# Mutating a minibinder against a DUF722 domain-containing protein

The target was a DUF722 domain-containing protein from Lactobacillales.

Target sequence: MASKDFKRVEQLLEDYPKLDSEIKKRRLALLYPVREYDENIGGSKSQSNTSLAENFVVTLDQDRRLARLEEQKFIIEEVLKKLHEDDYSVIKLYYFEKPRTLTWDGIAMATRNSRSRCFEVRKTVVEEIGRKLGELD

Starting binder sequence: MSEDEIEAEYEMLLDQVAALMRQLSEAEGEGDDEERERLSRQIDEAAEKLFARMEERIRARFEAAQ

Computed backbone of the complex, before any changes:
Amino acid sequence: MASKDFKRVEQLLEDYPKLDSEIKKRRLALLYPVREYDENIGGSKSQSNTSLAENFVVTLDQDRRLARLEEQKFIIEEVLKKLHEDDYSVIKLYYFEKPRTLTWDGIAMATRNSRSRCFEVRKTVVEEIGRKLGELD
Amino acid sequence: MSEDEIEAEYEMLLDQVAALMRQLSEAEGEGDDEERERLSRQIDEAAEKLFARMEERIRARFEAAQ
Repeated sequence: MASKDFKRVEQLLEDYPKLDSEIKKRRLALLYPVREYDENIGGSKSQSNTSLAENFVVTLDQDRRLARLEEQKFIIEEVLKKLHEDDYSVIKLYYFEKPRTLTWDGIAMATRNSRSRCFEVRKTVVEEIGRKLGELD
Repeated sequence: MSEDEIEAEYEMLLDQVAALMRQLSEAEGEGDDEERERLSRQIDEAAEKLFARMEERIRARFEAAQ
């Protein structure tokens, strides 16, 4: 895996604890879009009534941002749920707990892994997530 | 549930939310605040089911790619 792709997936993991909130925000924005031109009075009531419902159907079906966020969440969770408990703890301590308070030696001790095993878990998880995301593209 | 059944239920829920949105617009135009609040709650409930079905669509796509 190329270094920039590896770093990109690592960023997705670091952002994973916020992912549910981001999905919720996007869902609400699709259900209740902001009316930017209400100040203009030119906002049409007929546009509001009929086209809003029709636009919701088309917008939701075509919304690539919401679809991408949900794909990322699903794939990350699919990879994580297959991990042995100690291996999951490596990912949790390194990516999900901020600020990060443990060294790699500390993570190895806390998870009952060697330091080398911790690096293997990180690499395997990051690469597996990247592979599965590429399969859905 | 088959991919066809998942898609049919997704489309049905999508139509349900759209129909409720049209009713909400009518209630807003009539100034019926009690009906507006009732419909808003119904939209939230229907939308929750719709988004759960979207998650199932993603799972079905992933399983098909395996």

The structures and the effects of each mutation were inferred from computer predictions rather than measured.

## Variant 1

Alanine in place of Ser25 on the binder: predicted binding about flat against the running best, here the starting design. Both side chains rested against target Asn49, suggesting that the serine hydroxyl added little in this pose. Ser25 stayed.

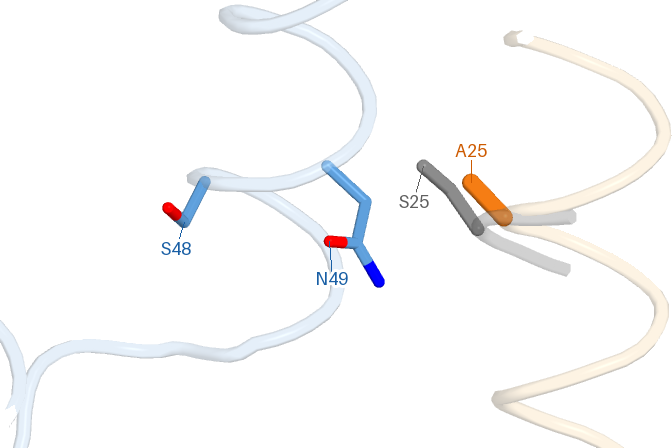
Alanine in place of Ser25 near target Ser48 and Asn49, with the old side chain gray, the new one orange and target residues blue. Each close-up shows one of several predicted models, with close polar atoms joined by dashes; the discussion ignores those that don't recur across predictions.

## Variant 2

The model said that alanine in place of Glu3, lysine in place of Ser40, isoleucine in place of Met54 and lysine in place of Glu55 together strengthened the interface. Binder Glu55 had formed a salt bridge with target Arg27, but also sat near the like-charged target Glu70. Lys55 gave up the bridge and lay against Glu70, possibly relieving that repulsion.

Binder Ile54 only grazed target Leu60 and Leu66, where methionine had packed, while binder Met21 gained contact with target Leu31. Before and after, position 3 had no lasting contact and position 40 just brushed target Tyr32. No single mutation could be credited, and all four were carried forward.

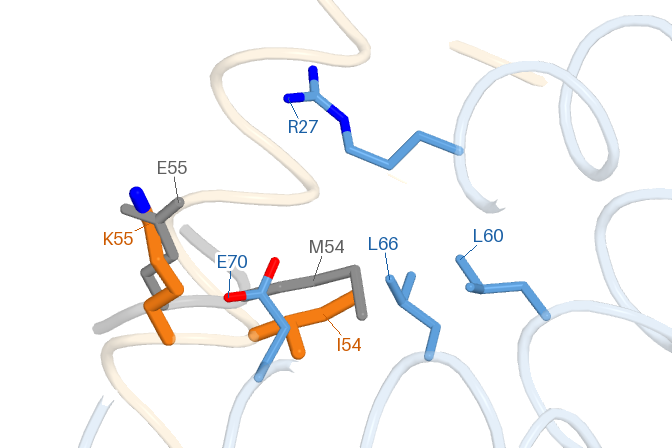
Isoleucine in place of Met54 and lysine in place of Glu55, with target Arg27, Leu60, Leu66 and Glu70.

## Variant 3

After arginine was put in place of Ile58, the predicted affinity for the target was far lower. Ile58, on the binder's second helix, had nestled against target Glu70, Glu71 and Phe74. With arginine, the model could not place the binder reliably. The nearby glutamates might seem to invite a positive charge, but the site probably favored compact packing against their side-chain carbons and the aromatic ring. The mutation was dropped.

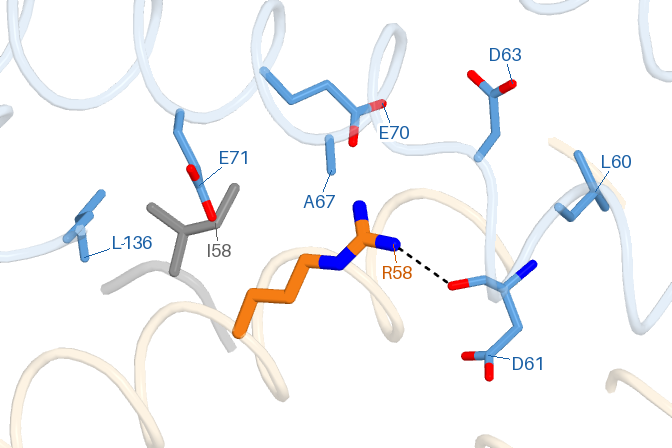
Arginine in place of Ile58, with target residues including Asp63, Ala67, Glu70 and Glu71.

## Variant 4

Judged against the running best, asparagine in place of Ile58 conferred diminished predicted binding. Asn58 touched target Ala67 and hydrogen-bonded to Glu70, but no longer packed against Glu71 or Phe74. Binder Arg61 lost its salt bridge to target Glu71 and its hydrogen bond to the Leu136 backbone, and binder Phe62 left target Lys132. Binder Ile54 gained target Leu60, but binder Lys55 came near the like-charged target Lys73. A hydrogen bond apparently could not replace the nonpolar packing that seated this end of the helix. Ile58 stayed.

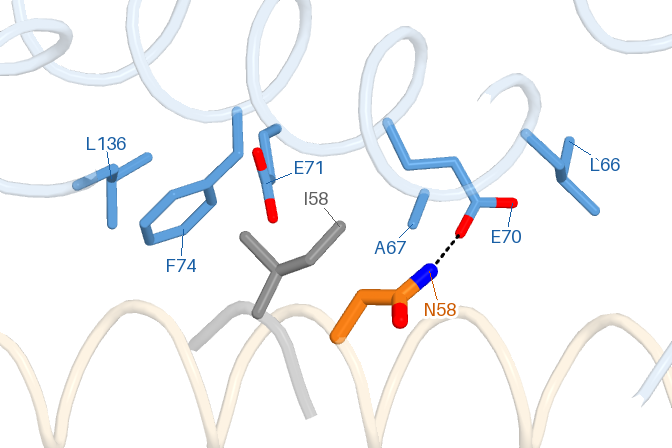
Asparagine in place of Ile58, with target residues including Ala67, Glu70, Glu71 and Phe74.

## Variant 5

Where isoleucine was put in place of Met21, the binder's predicted affinity climbed. This first-helix position kept its contacts with target Ala53 and Phe56 and exchanged Leu31 for Leu52. Binder Ile43 now met target Leu31, and binder Leu24 met target Tyr32. The shorter, more rigid side chain may have let both helices settle more closely on this hydrophobic surface. The variant became the running best.

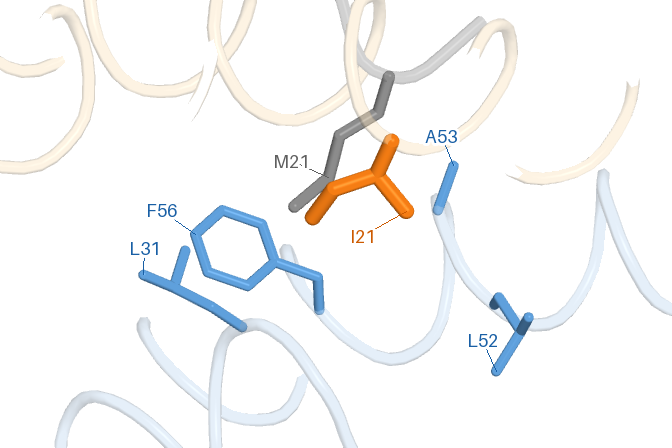
Isoleucine in place of Met21, with target Leu31, Leu52, Ala53 and Phe56.

## Variant 6

According to the prediction, alanine in place of Arg36 made the binder much worse at holding the target. Neither residue at this second-helix position had a persistent target contact, so the contacts did not explain the loss. Arginine may have mattered to the binder's own fold or overall charge, and it was retained.

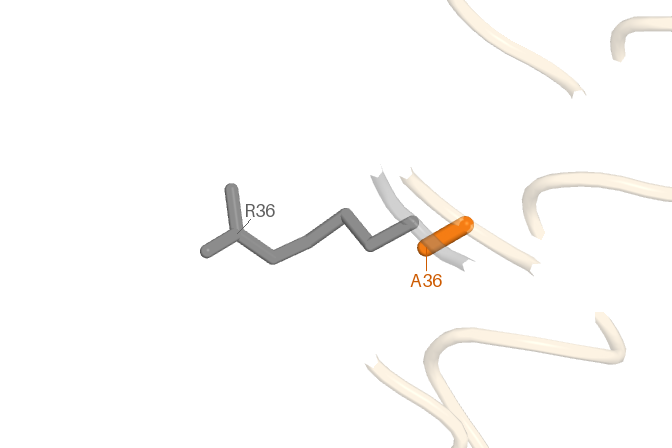
Alanine in place of Arg36, with no target residue close enough to be drawn.

## Variant 7

Methionine in place of Tyr10 on the binder: predicted binding sharply down against the running best. Tyr10, on the first helix, had only skimmed target Leu60 and Asp61, and methionine made no stable contact. Farther away, binder Arg22, Leu24 and Ile43 lost their packing against target Ala53, Tyr32 and Leu31, respectively. The tyrosine may therefore have helped position the binder more than its light contacts suggested. It was kept.

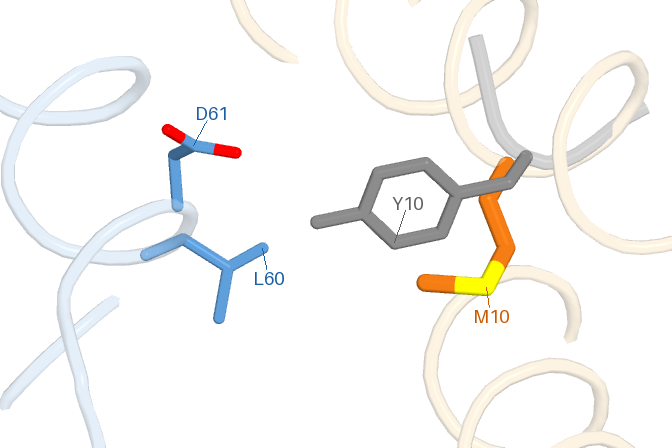
Methionine in place of Tyr10, with target Leu60 and Asp61.

## Variant 8

The model said that glycine in place of Ser25, aspartate in place of Gly29, tyrosine in place of Ile58 and methionine in place of Phe62 greatly weakened the interface. No dependable pose emerged. Previously, binder Ser25 had touched target Asn49, binder Gly29 had been free of the target, and binder Ile58 and Phe62 had shared target Phe74. Disturbing both partners of that ring was a plausible cause, though glycine could also have loosened the first helix. None of the four was kept.

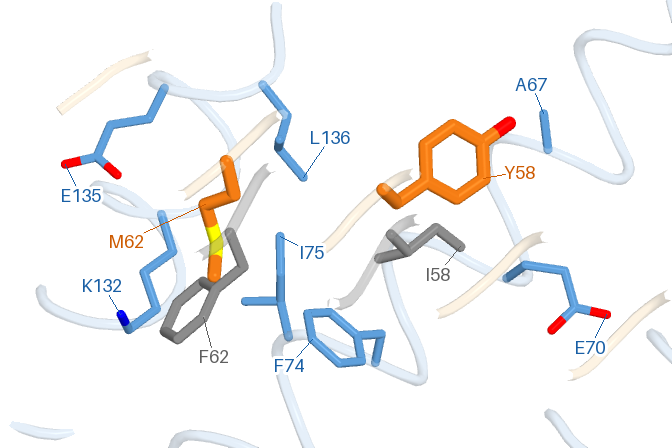
Methionine in place of Phe62 and tyrosine in place of Ile58, with target residues including Glu70, Phe74, Ile75 and Lys132.

## Variant 9

After glutamate was put in place of Phe62, the computed affinity was far lower. Near the end of the binder's second helix, Phe62 had covered target Phe74, Ile75, Glu78 and Lys132. The variant's placement was too uncertain to assign contacts. Glutamate removed a broad nonpolar face and would have brought a negative charge near target Glu78, costs that probably outweighed any attraction to Lys132. Binder Phe62 stayed.

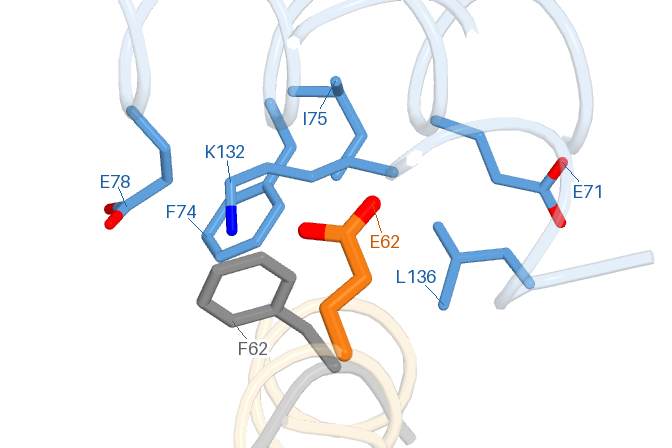
Glutamate in place of Phe62, laid onto the earlier design's pose, with target residues including Phe74, Ile75, Glu78 and Lys132.

## Variant 10

Judged against the running best, alanine in place of Ile21, tryptophan in place of Glu28, arginine in place of Lys40 and arginine in place of Lys55 conferred greatly diminished predicted binding. The model found no convincing arrangement of the complex. Alanine removed most of the side chain that had met target Leu52, Ala53 and Phe56, and tryptophan could not sustain binder Glu28's salt bridge with target Arg35. The arginines preserved charge at positions beside target Tyr32 and Glu70. Lost packing at position 21 was one candidate explanation, but was not isolated. The set was discarded.

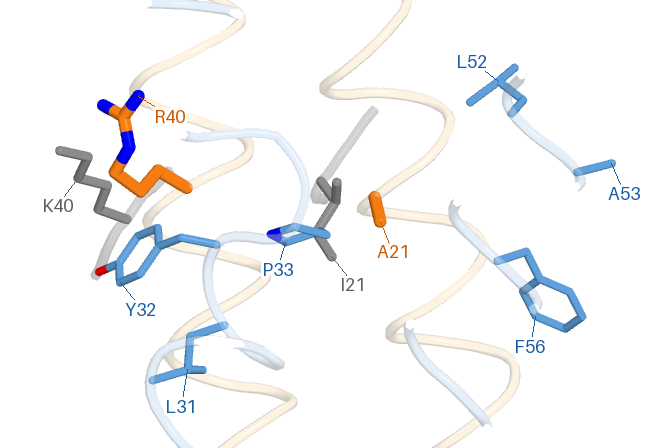
Alanine in place of Ile21 and arginine in place of Lys40, with target residues including Tyr32, Leu52, Ala53 and Phe56.

## Variant 11

Where valine was put in place of Ala60, the binder's modelled affinity climbed. Neither side chain at this second-helix site made a lasting target contact, and binder Glu28 actually lost its salt bridge with target Arg35. The contacts offered no explanation for the gain. Val60 was carried forward.

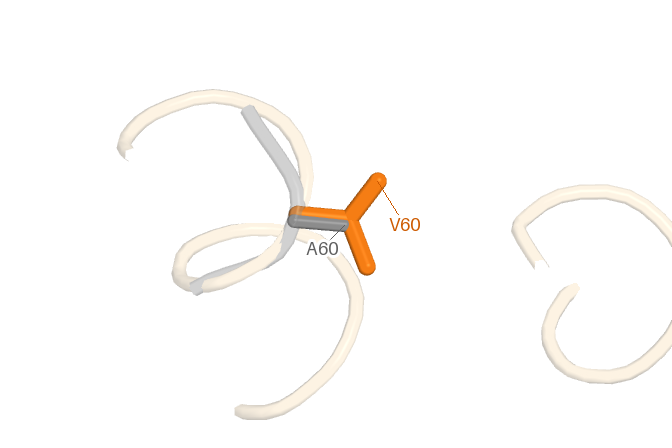
Valine in place of Ala60, with no target residue near enough to be drawn.

## Variant 12

According to the prediction, leucine in place of Asp15 and glycine in place of Ala47 made the binder better at holding the target. On the first helix, Asp15 had lacked a regular partner, whereas Leu15 lay against target Phe56. On the second, Gly47 only brushed target Leu31, where alanine had packed.

The pose also shifted. Binder Tyr10 and Leu14 came to rest against target Asp63, with Tyr10 forming a hydrogen bond to it. Binder Leu14, Val17 and Ile21 let go of target Val57, Phe56 and Leu52, respectively. Offering the aromatic ring a hydrophobic partner was a plausible benefit, but glycine might also have made room for the shift. Both mutations entered the running best.

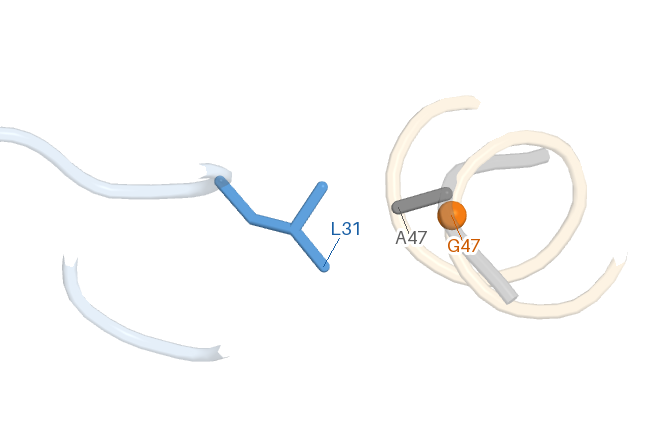
Glycine in place of Ala47, with target Leu31.

## Variant 13

Glutamate in place of Ala18, aspartate in place of Gly29, valine in place of Ile43 and alanine in place of Phe62 on the binder: predicted binding down against the running best. Glu18 kept alanine's contacts with target Phe56 and Thr59, but set a charge beside the ring. Binder Val43 held target Leu31 and lost Tyr32, as binder Lys40 lost its backbone hydrogen bond to that tyrosine. Binder Ala62 held target Phe74 but no longer reached Ile75 or Glu78.

Binder Asp29 gained a salt bridge with target Arg35, and binder Ala65 met target Glu135. These additions apparently did not offset the thinner packing and other changes, and the running best stood.

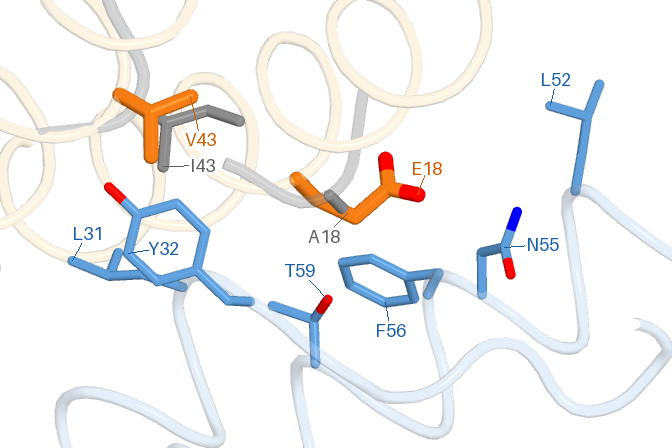
Glutamate in place of Ala18 and valine in place of Ile43, with target residues including Leu31, Tyr32, Phe56 and Thr59.

## Variant 14

The model said that isoleucine in place of Ala19 left the interface about as strong as before. This first-helix position went from grazing target Leu52 to packing against it, and binder Gln66 gained a hydrogen bond to target Lys132. These contacts may have been too peripheral to matter. The mutation was not kept.

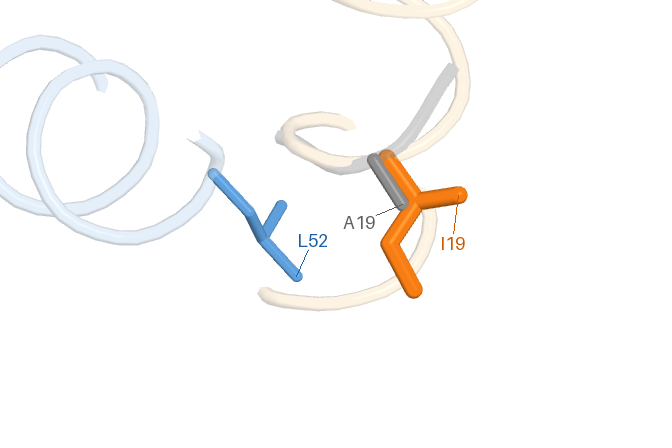
Isoleucine in place of Ala19, with target Leu52.

## Variant 15

After leucine was put in place of Ala19, the expected affinity was about the same. Like alanine, leucine made only glancing contact with target Leu52. Together with the isoleucine result, this suggested that extra hydrophobic bulk here was tolerated without being rewarded. Ala19 stayed.

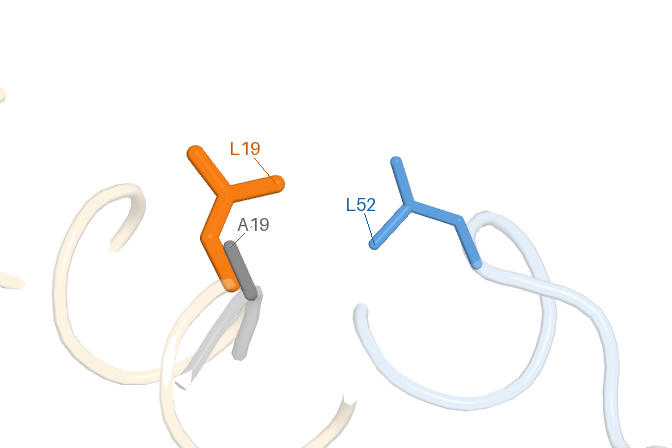
Leucine in place of Ala19, with target Leu52.

## Variant 16

Judged against the running best, asparagine in place of Arg22 conferred essentially no change in predicted binding. Arginine, on the first helix, had leaned on target Ser51 and Leu52. Asparagine kept Leu52 and traded the Ser51 contact for a hydrogen bond to target Asn55, seemingly an even exchange. Arg22 was retained.

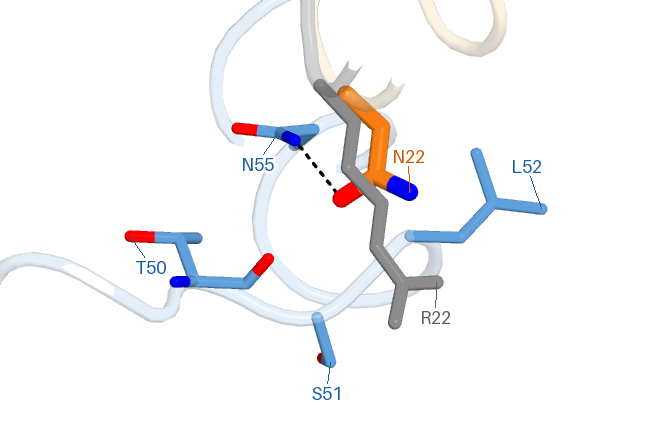
Asparagine in place of Arg22, with target Thr50, Ser51, Leu52 and Asn55.

## Variant 17

With valine in place of Leu14, arginine in place of Gly47, glutamate in place of Ile54 and methionine in place of Gln66, the binder's predicted affinity fell steeply. Its position on the target became uncertain. Binder Ile54 had fitted against target Leu66, Ala67 and Glu70, where glutamate would face nonpolar groups and a like charge. Arginine at position 47 might have crowded target Leu31. Binder Leu14 had packed against target Asp63, while the binder's terminal Gln66 had only light contacts. The effects could not be separated, and all four mutations were dropped.

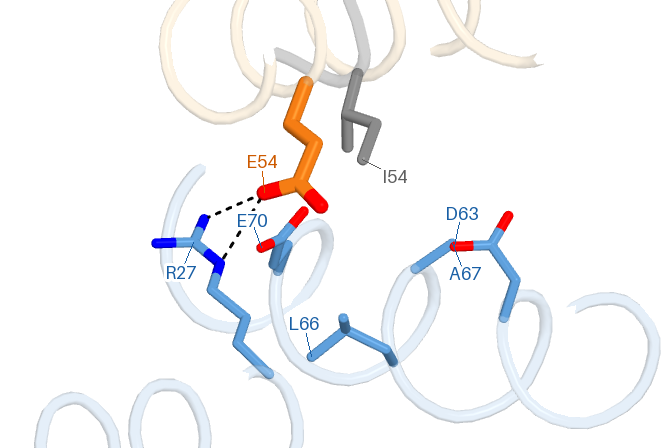
Glutamate in place of Ile54, with target Arg27, Asp63, Leu66, Ala67 and Glu70.

## Variant 18

According to the prediction, threonine in place of Ala19, aspartate in place of Glu28, histidine in place of Ile43 and glutamate in place of Lys55 made the binder much worse at holding the target. Thr19 still only skimmed target Leu52. Binder Glu28's salt bridge with target Arg35, present again in the running best, was absent with the shorter aspartate. Binder Glu55 paired with target Arg27, which had faced a like charge in lysine, but again sat near the negative target Glu70.

Binder His43 kept target Leu31 and Tyr32 and added a hydrogen bond to the Leu31 backbone. However, binder Ile21 lost that leucine, and binder Leu24 and Lys40 lost that tyrosine. Disruption of this cluster may have contributed, though no mutation could be blamed alone. The running best was unchanged.

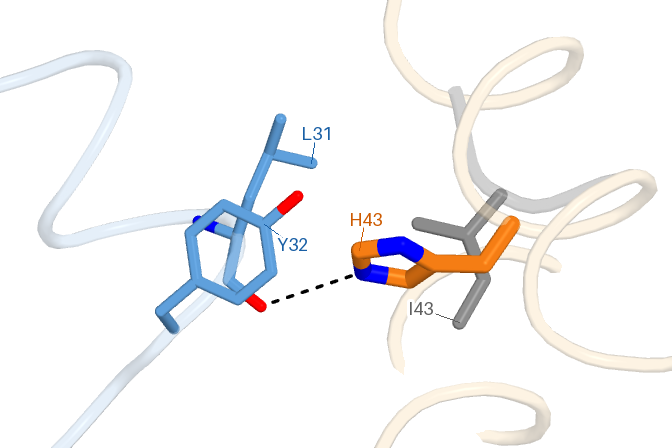
Histidine in place of Ile43, with target Leu31 and Tyr32.

## Variant 19

Threonine in place of Leu50 on the binder: predicted binding far down against the running best. Leucine had reached from the second helix to target Leu30, whereas threonine held no consistent contact. Binder Arg59 also lost target Phe74. Threonine was probably too short and polar for this site, and its lower helix preference may have added to the cost. Leu50 stayed.

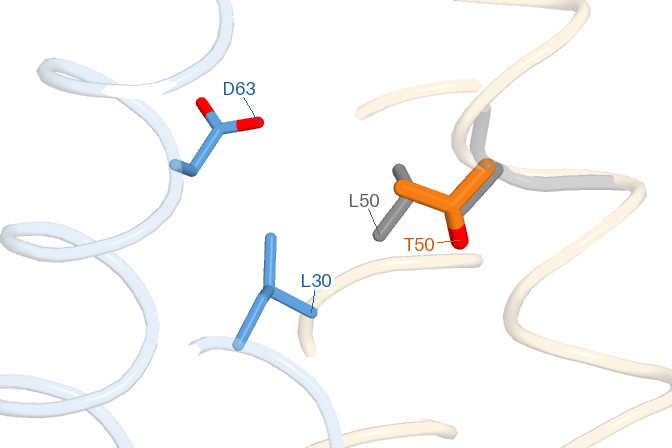
Threonine in place of Leu50, with target Leu30 and Asp63.

## The overall best and what the target favored

Variant 12 was the overall best, predicted to bind far better than the starting design. It carried Ala3, Leu15, Ile21, Lys40, Gly47, Ile54, Lys55 and Val60.

Final binder sequence: MSADEIEAEYEMLLLQVAALIRQLSEAEGEGDDEERERLKRQIDEAGEKLFARIKERIRVRFEAAQ

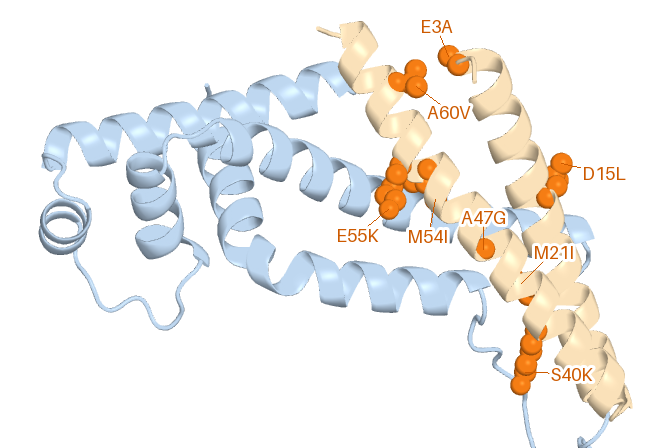
The whole final complex, with the target pale blue, the binder pale orange and side chains that differ from the start as orange spheres.

The predictions favored a nonpolar stripe along the binder's second helix. Single mutations supported three positions most directly: Leu50 against target Leu30, a compact Ile58 against target Glu70, Glu71 and Phe74, and an aromatic Phe62 against target Phe74, Ile75 and Glu78. Binder Ile43, Phe51 and Ile54 extended this surface over target Leu31, Tyr32 and Leu66. On the first helix, the favored design placed Leu15 and Ala18 on target Phe56, Ile21 on target Leu31 and Pro33, and Leu24 on target Tyr32.

Polar contacts bordered this packing, with binder Tyr10 bonding to target Asp63, binder Ser25 and Glu28 to target Arg35, binder Asp44 to target Tyr32, and binder Arg61 to target Glu71 and the Leu136 backbone. Lysine appeared preferable to glutamate at binder position 55, though only in combined mutations. The binder's Arg36 and Val60 were favored without steady target contacts, while its positions 19 and 22 tolerated the single replacements tried.

The predictions argued against methionine at binder position 10, alanine at 36 and polar or charged side chains at 50, 58 and 62. Even beside this target's glutamates, they favored keeping hydrophobic packing over trading it for a possible hydrogen bond or salt bridge.